Mutating a nanobody against a GrpB family protein

The starting design is a 118-residue nanobody, a single antibody domain with three binding loops called CDR1, CDR2 and CDR3. Its target is a GrpB family protein from Ktedonobacterales, and at the outset the modelling cannot settle on where the nanobody sits. Every structure and binding effect described here is computed rather than measured.

Target sequence: MITIVPYDTDWPEQFMLVARPLRAALGDLALRIDHIGSTSVPDLAAKDIIDVQITVADFACTPQLVTLLGTLGYTQAPGIVSDHVPPLYEGPATDWEKRYFRQPADLRPMHLHVRA

Starting nanobody: QVQLVESGGGLVQPGGSLRLSCAASGFPFEFFSMNWYRQVPGQGLEWVTSISYDGTLSYADSVKGRFTVSRDNPKSTVSLQMNSLKPEDTGVYYCMATFGVFPSVKHWGQGTQVTVSS

Residues are numbered consecutively along each chain, without an antibody numbering scheme. Each trial makes one mutation in the parent sequence, meaning the best design so far, and is judged against that parent.

The first trial is G100F, in CDR3, and in terms of predicted binding it is a large improvement. With glycine here the nanobody has no reliable placement, whereas the new phenylalanine rests against L17 and P21 on a target helix. Glycine has no side chain and leaves a loop flexible, so the ring probably supplies a hydrophobic anchor and may also steady the backbone. G100F becomes part of the parent sequence.

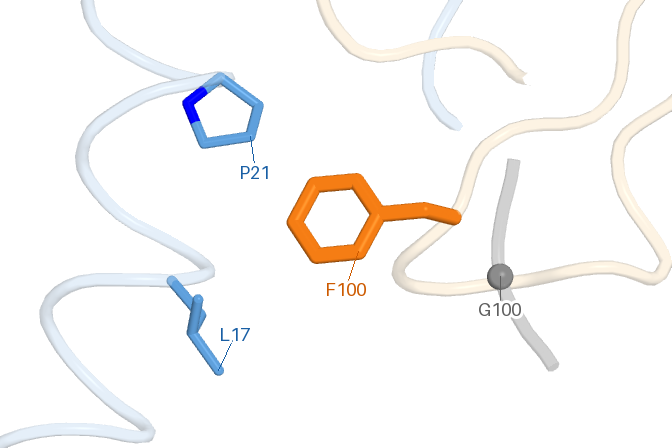
G100F beside target L17 and P21, with the old binder laid onto the new pose, the old residue in gray, the new side chain in orange and the target's residues in blue. The close-ups each come from a single predicted structure, whose polar contacts are dashed; some don't hold up in repeat predictions, and the text doesn't count them.

For F102I, also in CDR3, the prediction is reduced binding. The parent's phenylalanine nestles among target Y74, Q103, P104, L107 and M110. Isoleucine keeps most of these neighbours, trading Q103 for G73. It is still hydrophobic, but a short, branched side chain probably fills this space less well than a flat ring. The parent keeps F102.

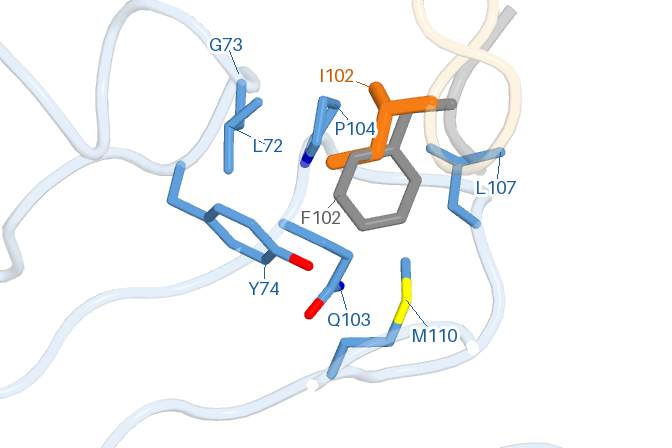
F102I among target G73, Y74, Q103, P104, L107 and M110.

Moving to CDR1, F27H seems to hurt predicted binding badly. The phenylalanine only grazes target T71, yet with histidine the complex no longer has a dependable arrangement. So faint a contact cannot explain the loss. One possibility is that position 27 supports the loop from within, a job the more polar histidine does poorly. The mutation is dropped.

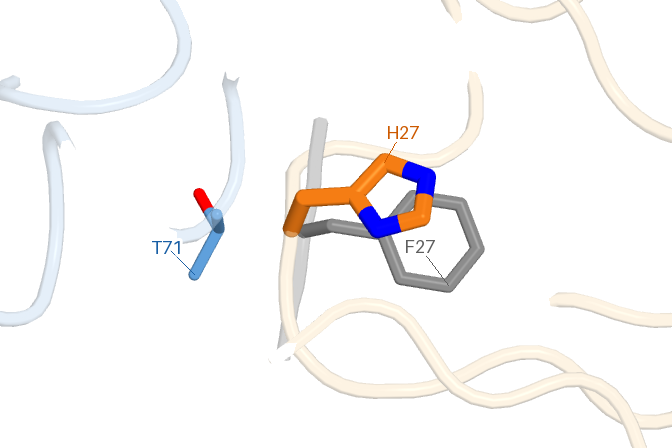
F27H near target T71.

Modelled binding to the target under F32L is severely impaired. This CDR1 phenylalanine lies against target L72, and replacing it with leucine leaves the nanobody's placement uncertain. Since leucine is also hydrophobic, the ring's size and shape seem to matter, whether for covering L72 or for bracing the binder's own loops. F32 stays.

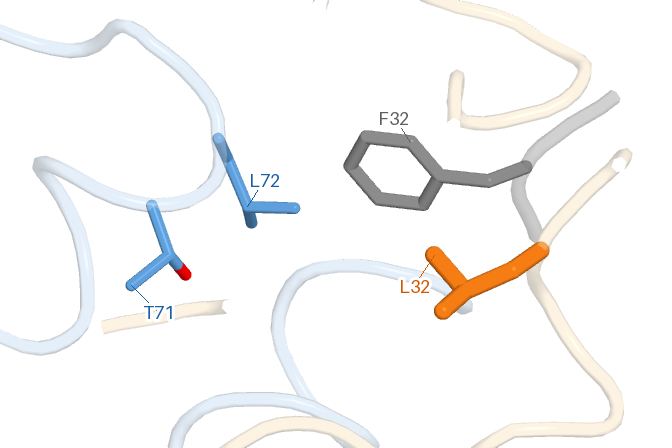
F32L near target T71 and L72.

Computationally, the binder carrying F102Y compares unfavorably with the parent sequence. Tyrosine holds on to target Y74, Q103 and P104, but exchanges the hydrophobic L107 and M110 for the charged D106 and R108. Binder S104 also gains a hydrogen bond to target D106, which is not enough to compensate. The added hydroxyl may draw the ring out of its nonpolar seat toward more polar company, and the mutation is set aside.

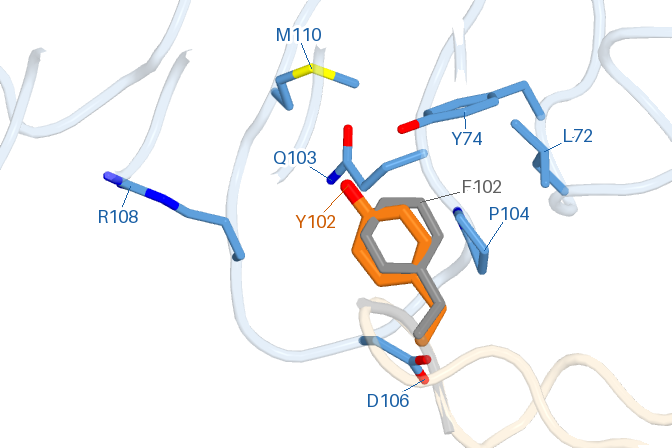
F102Y with target Y74, Q103, P104, D106, R108 and M110.

The binder with V101L is expected to bind the target more tightly than the parent sequence. Valine at this CDR3 position touches only target M110. Leucine, one carbon longer, keeps that contact and also reaches target V18, linking the strand that carries M110 to the helix that binder F100 leans on. The gain plausibly comes from burying more nonpolar surface between them. The parent sequence now carries both G100F and V101L.

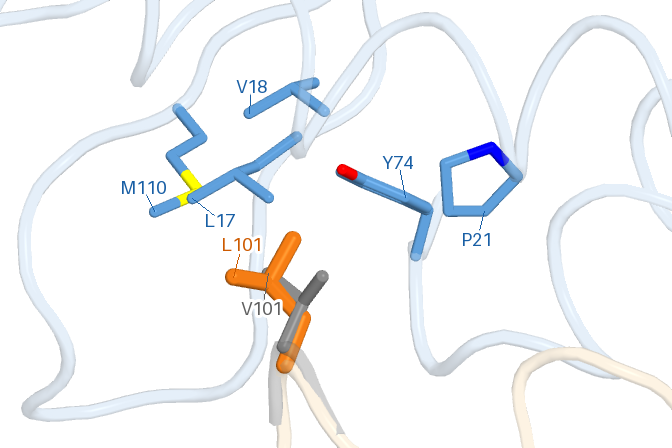
V101L with target L17, V18, P21, Y74 and M110.

In terms of predicted binding, D54E is neither a gain nor a loss. Neither aspartate nor glutamate at this CDR2 position makes lasting contact with the target. The mutation keeps the negative charge and lengthens a side chain that has no partner across the interface, so a tie is unsurprising. The parent is unchanged.

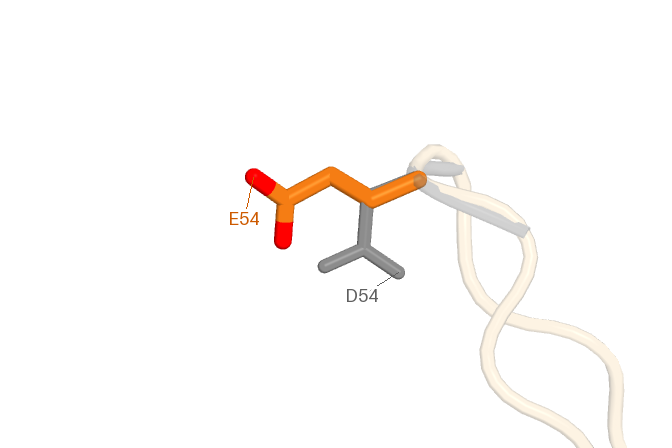
D54E, with no target residue close enough to be drawn.

The predicted call on T98Q is that it does essentially nothing to binding. Position 98 lies near the start of CDR3, but its threonine does not consistently engage the target, and neither does the longer glutamine. Belonging to a binding loop does not by itself put a side chain in the interface. T98 is retained.

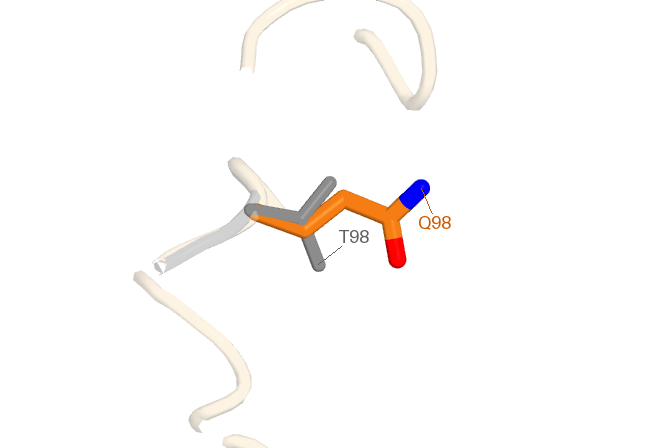
T98Q, with no target residue near enough to appear.

One position along, F99Y seems not to matter for modelled binding. Both rings sit against target P21 and L72, spanning two helical stretches. The hydroxyl that is costly at binder position 102 is tolerated here, presumably because it can be accommodated without moving the ring off its partners. With nothing gained, the parent keeps F99.

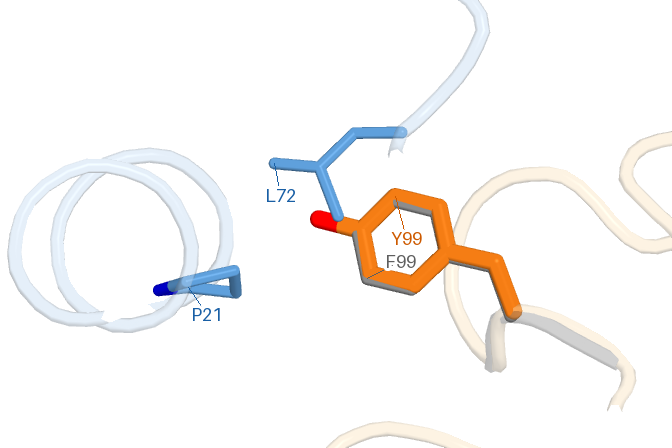
F99Y beside target P21 and L72.

Under F100V, predicted binding is impaired. Valine fails to maintain the ring's contacts with target L17 and P21, and the neighbouring binder residue L101 loses its hold on target M110. Being hydrophobic is apparently not sufficient at position 100. The side chain seems to need enough reach to meet the helix, which may in turn keep the next residue seated. F100 remains.

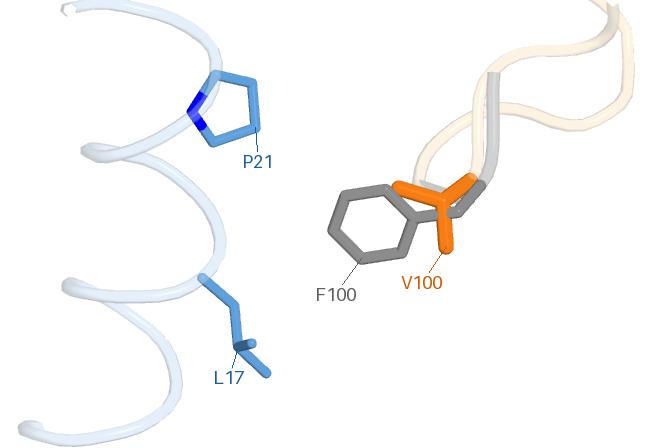
F100V near target L17 and P21.

In the computation, the binder carrying F102L compares very poorly with the parent sequence. Leucine touches the same target residues as phenylalanine, Y74, Q103, P104, L107 and M110, although binder F100 slips off target P21. These contacts do not fully explain so large a drop. As with isoleucine, an aliphatic side chain may meet the right neighbours without fitting them as the ring does. The mutation is discarded.

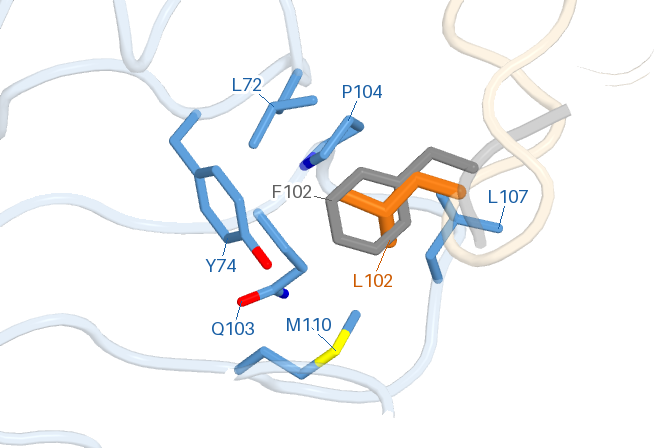
F102L among target Y74, Q103, P104, L107 and M110.

With F100D, the binder is expected to hold the target less tightly than its parent does. Aspartate gives up the contacts with target L17 and P21, and a new contact between binder F27 and target T71 does not make up for them. A short, charged side chain has little to offer this nonpolar patch. Since valine falls short too, the missing ring is a likelier shared cause than charge. The parent stays as it is.

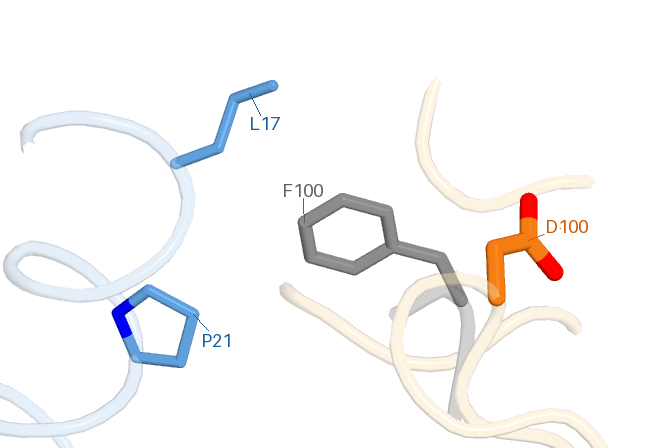
F100D near target L17 and P21.

For predicted binding, P28L in CDR1 is a long step backward. Proline fits against target A24, A25 and L72, while leucine keeps the alanines but swaps L72 for P21. The changes spread: binder V2 loses target T71, and binder F32 and V105 both lose target L72. Proline is compact and restrains the backbone, so a bulkier, freer residue may shift the nanobody away from the target's T71 and L72. P28 is kept.

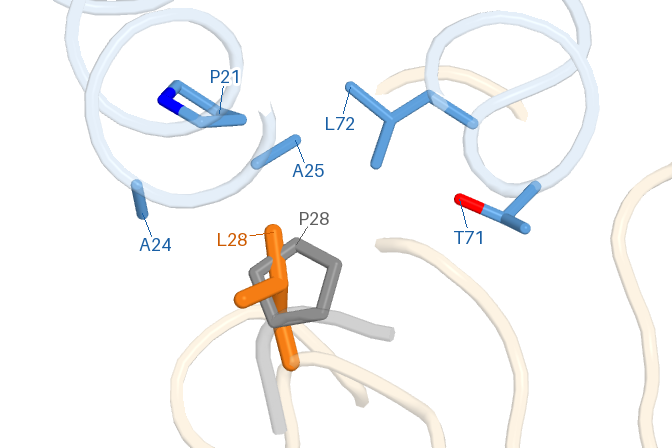
P28L with target P21, A24, A25, T71 and L72.

The prediction for F31M is weaker binding. This CDR1 ring lies along the target helix, over R20, P21 and A24, and methionine retains only P21 and A24. Target T71 also changes partners, gaining binder F27 and losing binder H107. A broad aromatic face can lie against the long side chain of arginine, and a slim, flexible methionine probably cannot cover the same ground. The mutation is not adopted.

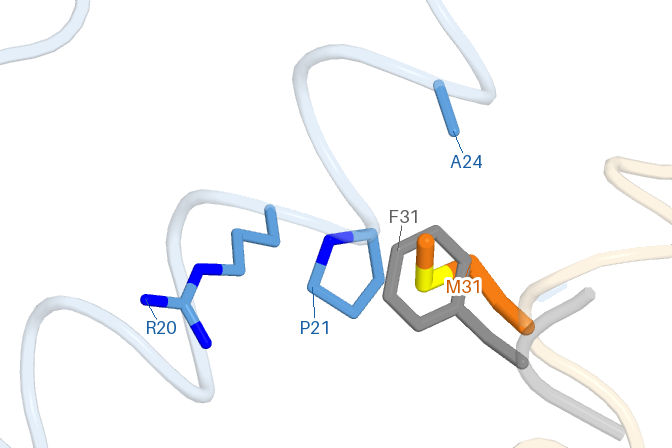
F31M beside target R20, P21 and A24.

At the same position, F31I also seems to hurt computed binding. Like methionine, isoleucine touches target P21 and A24 but misses R20. Binder F27 picks up target T71 and binder F102 picks up target L72, yet these additions do not rescue the design. The result again suggests that the ring's coverage of the helix is valuable, and F31 stays.

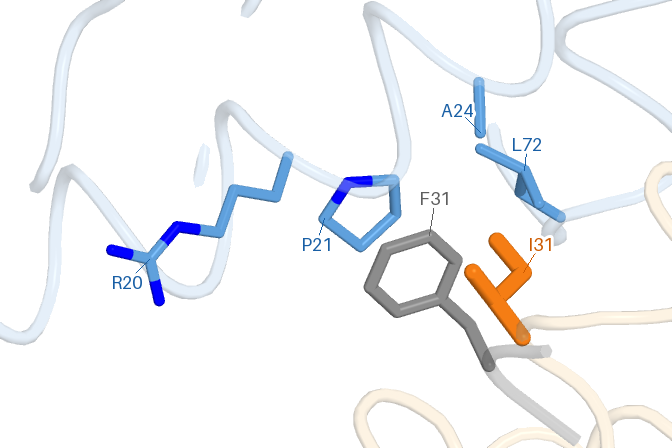
F31I with target R20, P21, A24 and L72.

Predicted binding under F31L is heavily impaired. Leucine keeps target P21 but loses both R20 and A24, and binder F100 comes away from target L17. Methionine, isoleucine and leucine all forfeit R20, and leucine's wider retreat from the helix may be why it costs the most. The parent again keeps its phenylalanine.

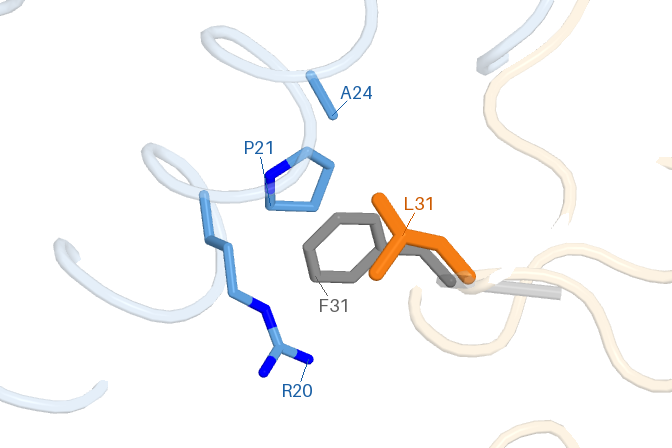
F31L beside target R20, P21 and A24.

Computationally, the binder carrying F27I performs comparably to the parent sequence. Isoleucine brushes target T71 as lightly as phenylalanine does. Taken with the histidine result, this suggests that position 27 needs hydrophobic character more than an aromatic ring, perhaps to support CDR1. The tie leaves F27 in place.

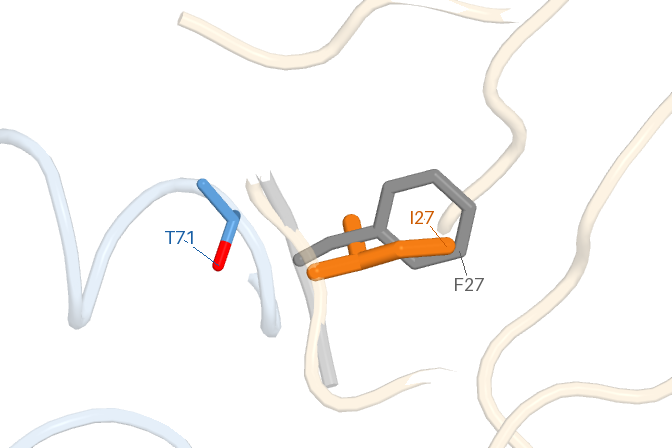
F27I near target T71.

The binder with V105Y is predicted to bind far less tightly than the parent sequence. Valine in this part of CDR3 rests on target L72. Tyrosine keeps that contact, adds target G73 and forms a hydrogen bond to the backbone of target G70. Meanwhile binder F102 gains target L72 and G73, and binder H107 stops lying against target T71. The added contacts do not account for the loss, though the large ring may force the loop into a poorer overall fit. V105 is retained.

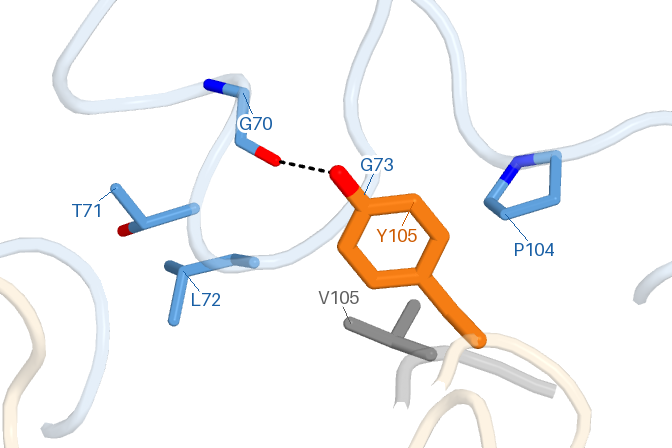
V105Y with target G70, T71, L72, G73 and P104.

In terms of predicted binding, E30M is level with the parent sequence. The glutamate in CDR1 only skims target A24, and methionine finds no consistent partner. Exchanging a charge for a hydrophobic side chain appears to achieve little at the rim, where there is not much surface to bury. The mutation is not carried forward.

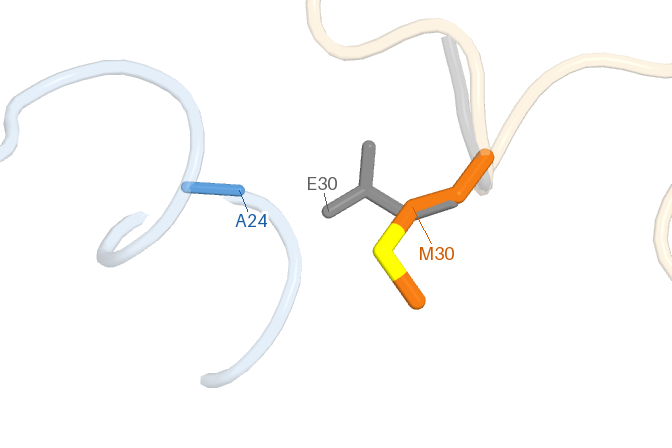
E30M near target A24.

The best design overall is the starting nanobody with G100F and V101L. It is predicted to bind far better than the start, and its modelled interface is well defined.

Final sequence: QVQLVESGGGLVQPGGSLRLSCAASGFPFEFFSMNWYRQVPGQGLEWVTSISYDGTLSYADSVKGRFTVSRDNPKSTVSLQMNSLKPEDTGVYYCMATFFLFPSVKHWGQGTQVTVSS

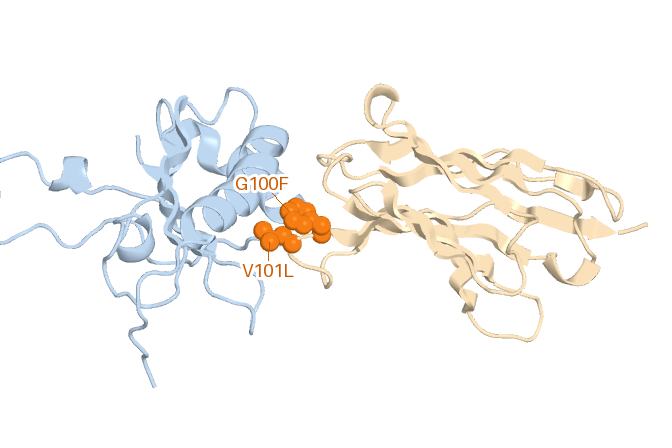
The whole final complex, with the target in pale blue, the binder in pale orange and the side chains of G100F and V101L as orange spheres.

The predictions favor a binder that covers a largely nonpolar surface with closely fitted hydrophobic side chains. In CDR3, that means a large ring at position 100 for target L17 and P21, and leucine at 101 to span target V18 and M110. At 102, plain phenylalanine suits the space among target Y74, Q103, P104, L107 and M110 better than isoleucine, leucine or tyrosine. Position 99 accepts phenylalanine or tyrosine against target P21 and L72, while at 105 the small valine is preferred to tyrosine.

In CDR1, the predictions favor proline at 28 against target A24, A25 and L72, phenylalanine at 31 across target R20, P21 and A24, and phenylalanine at 32 on target L72. Position 27 takes phenylalanine or isoleucine, but not histidine. Binder V2, in the framework, and H107, in CDR3, complete the interface at target T71, with H107 hydrogen-bonding to its backbone, though neither is tested by mutation. The substitutions tried at binder positions 30, 54 and 98 make little difference.

The changes to avoid, on these predictions, are replacing the rings at binder positions 31, 32, 100 and 102 with non-aromatic side chains, adding bulk at 28 or 105, and accepting a new hydrogen bond at the expense of a good hydrophobic fit.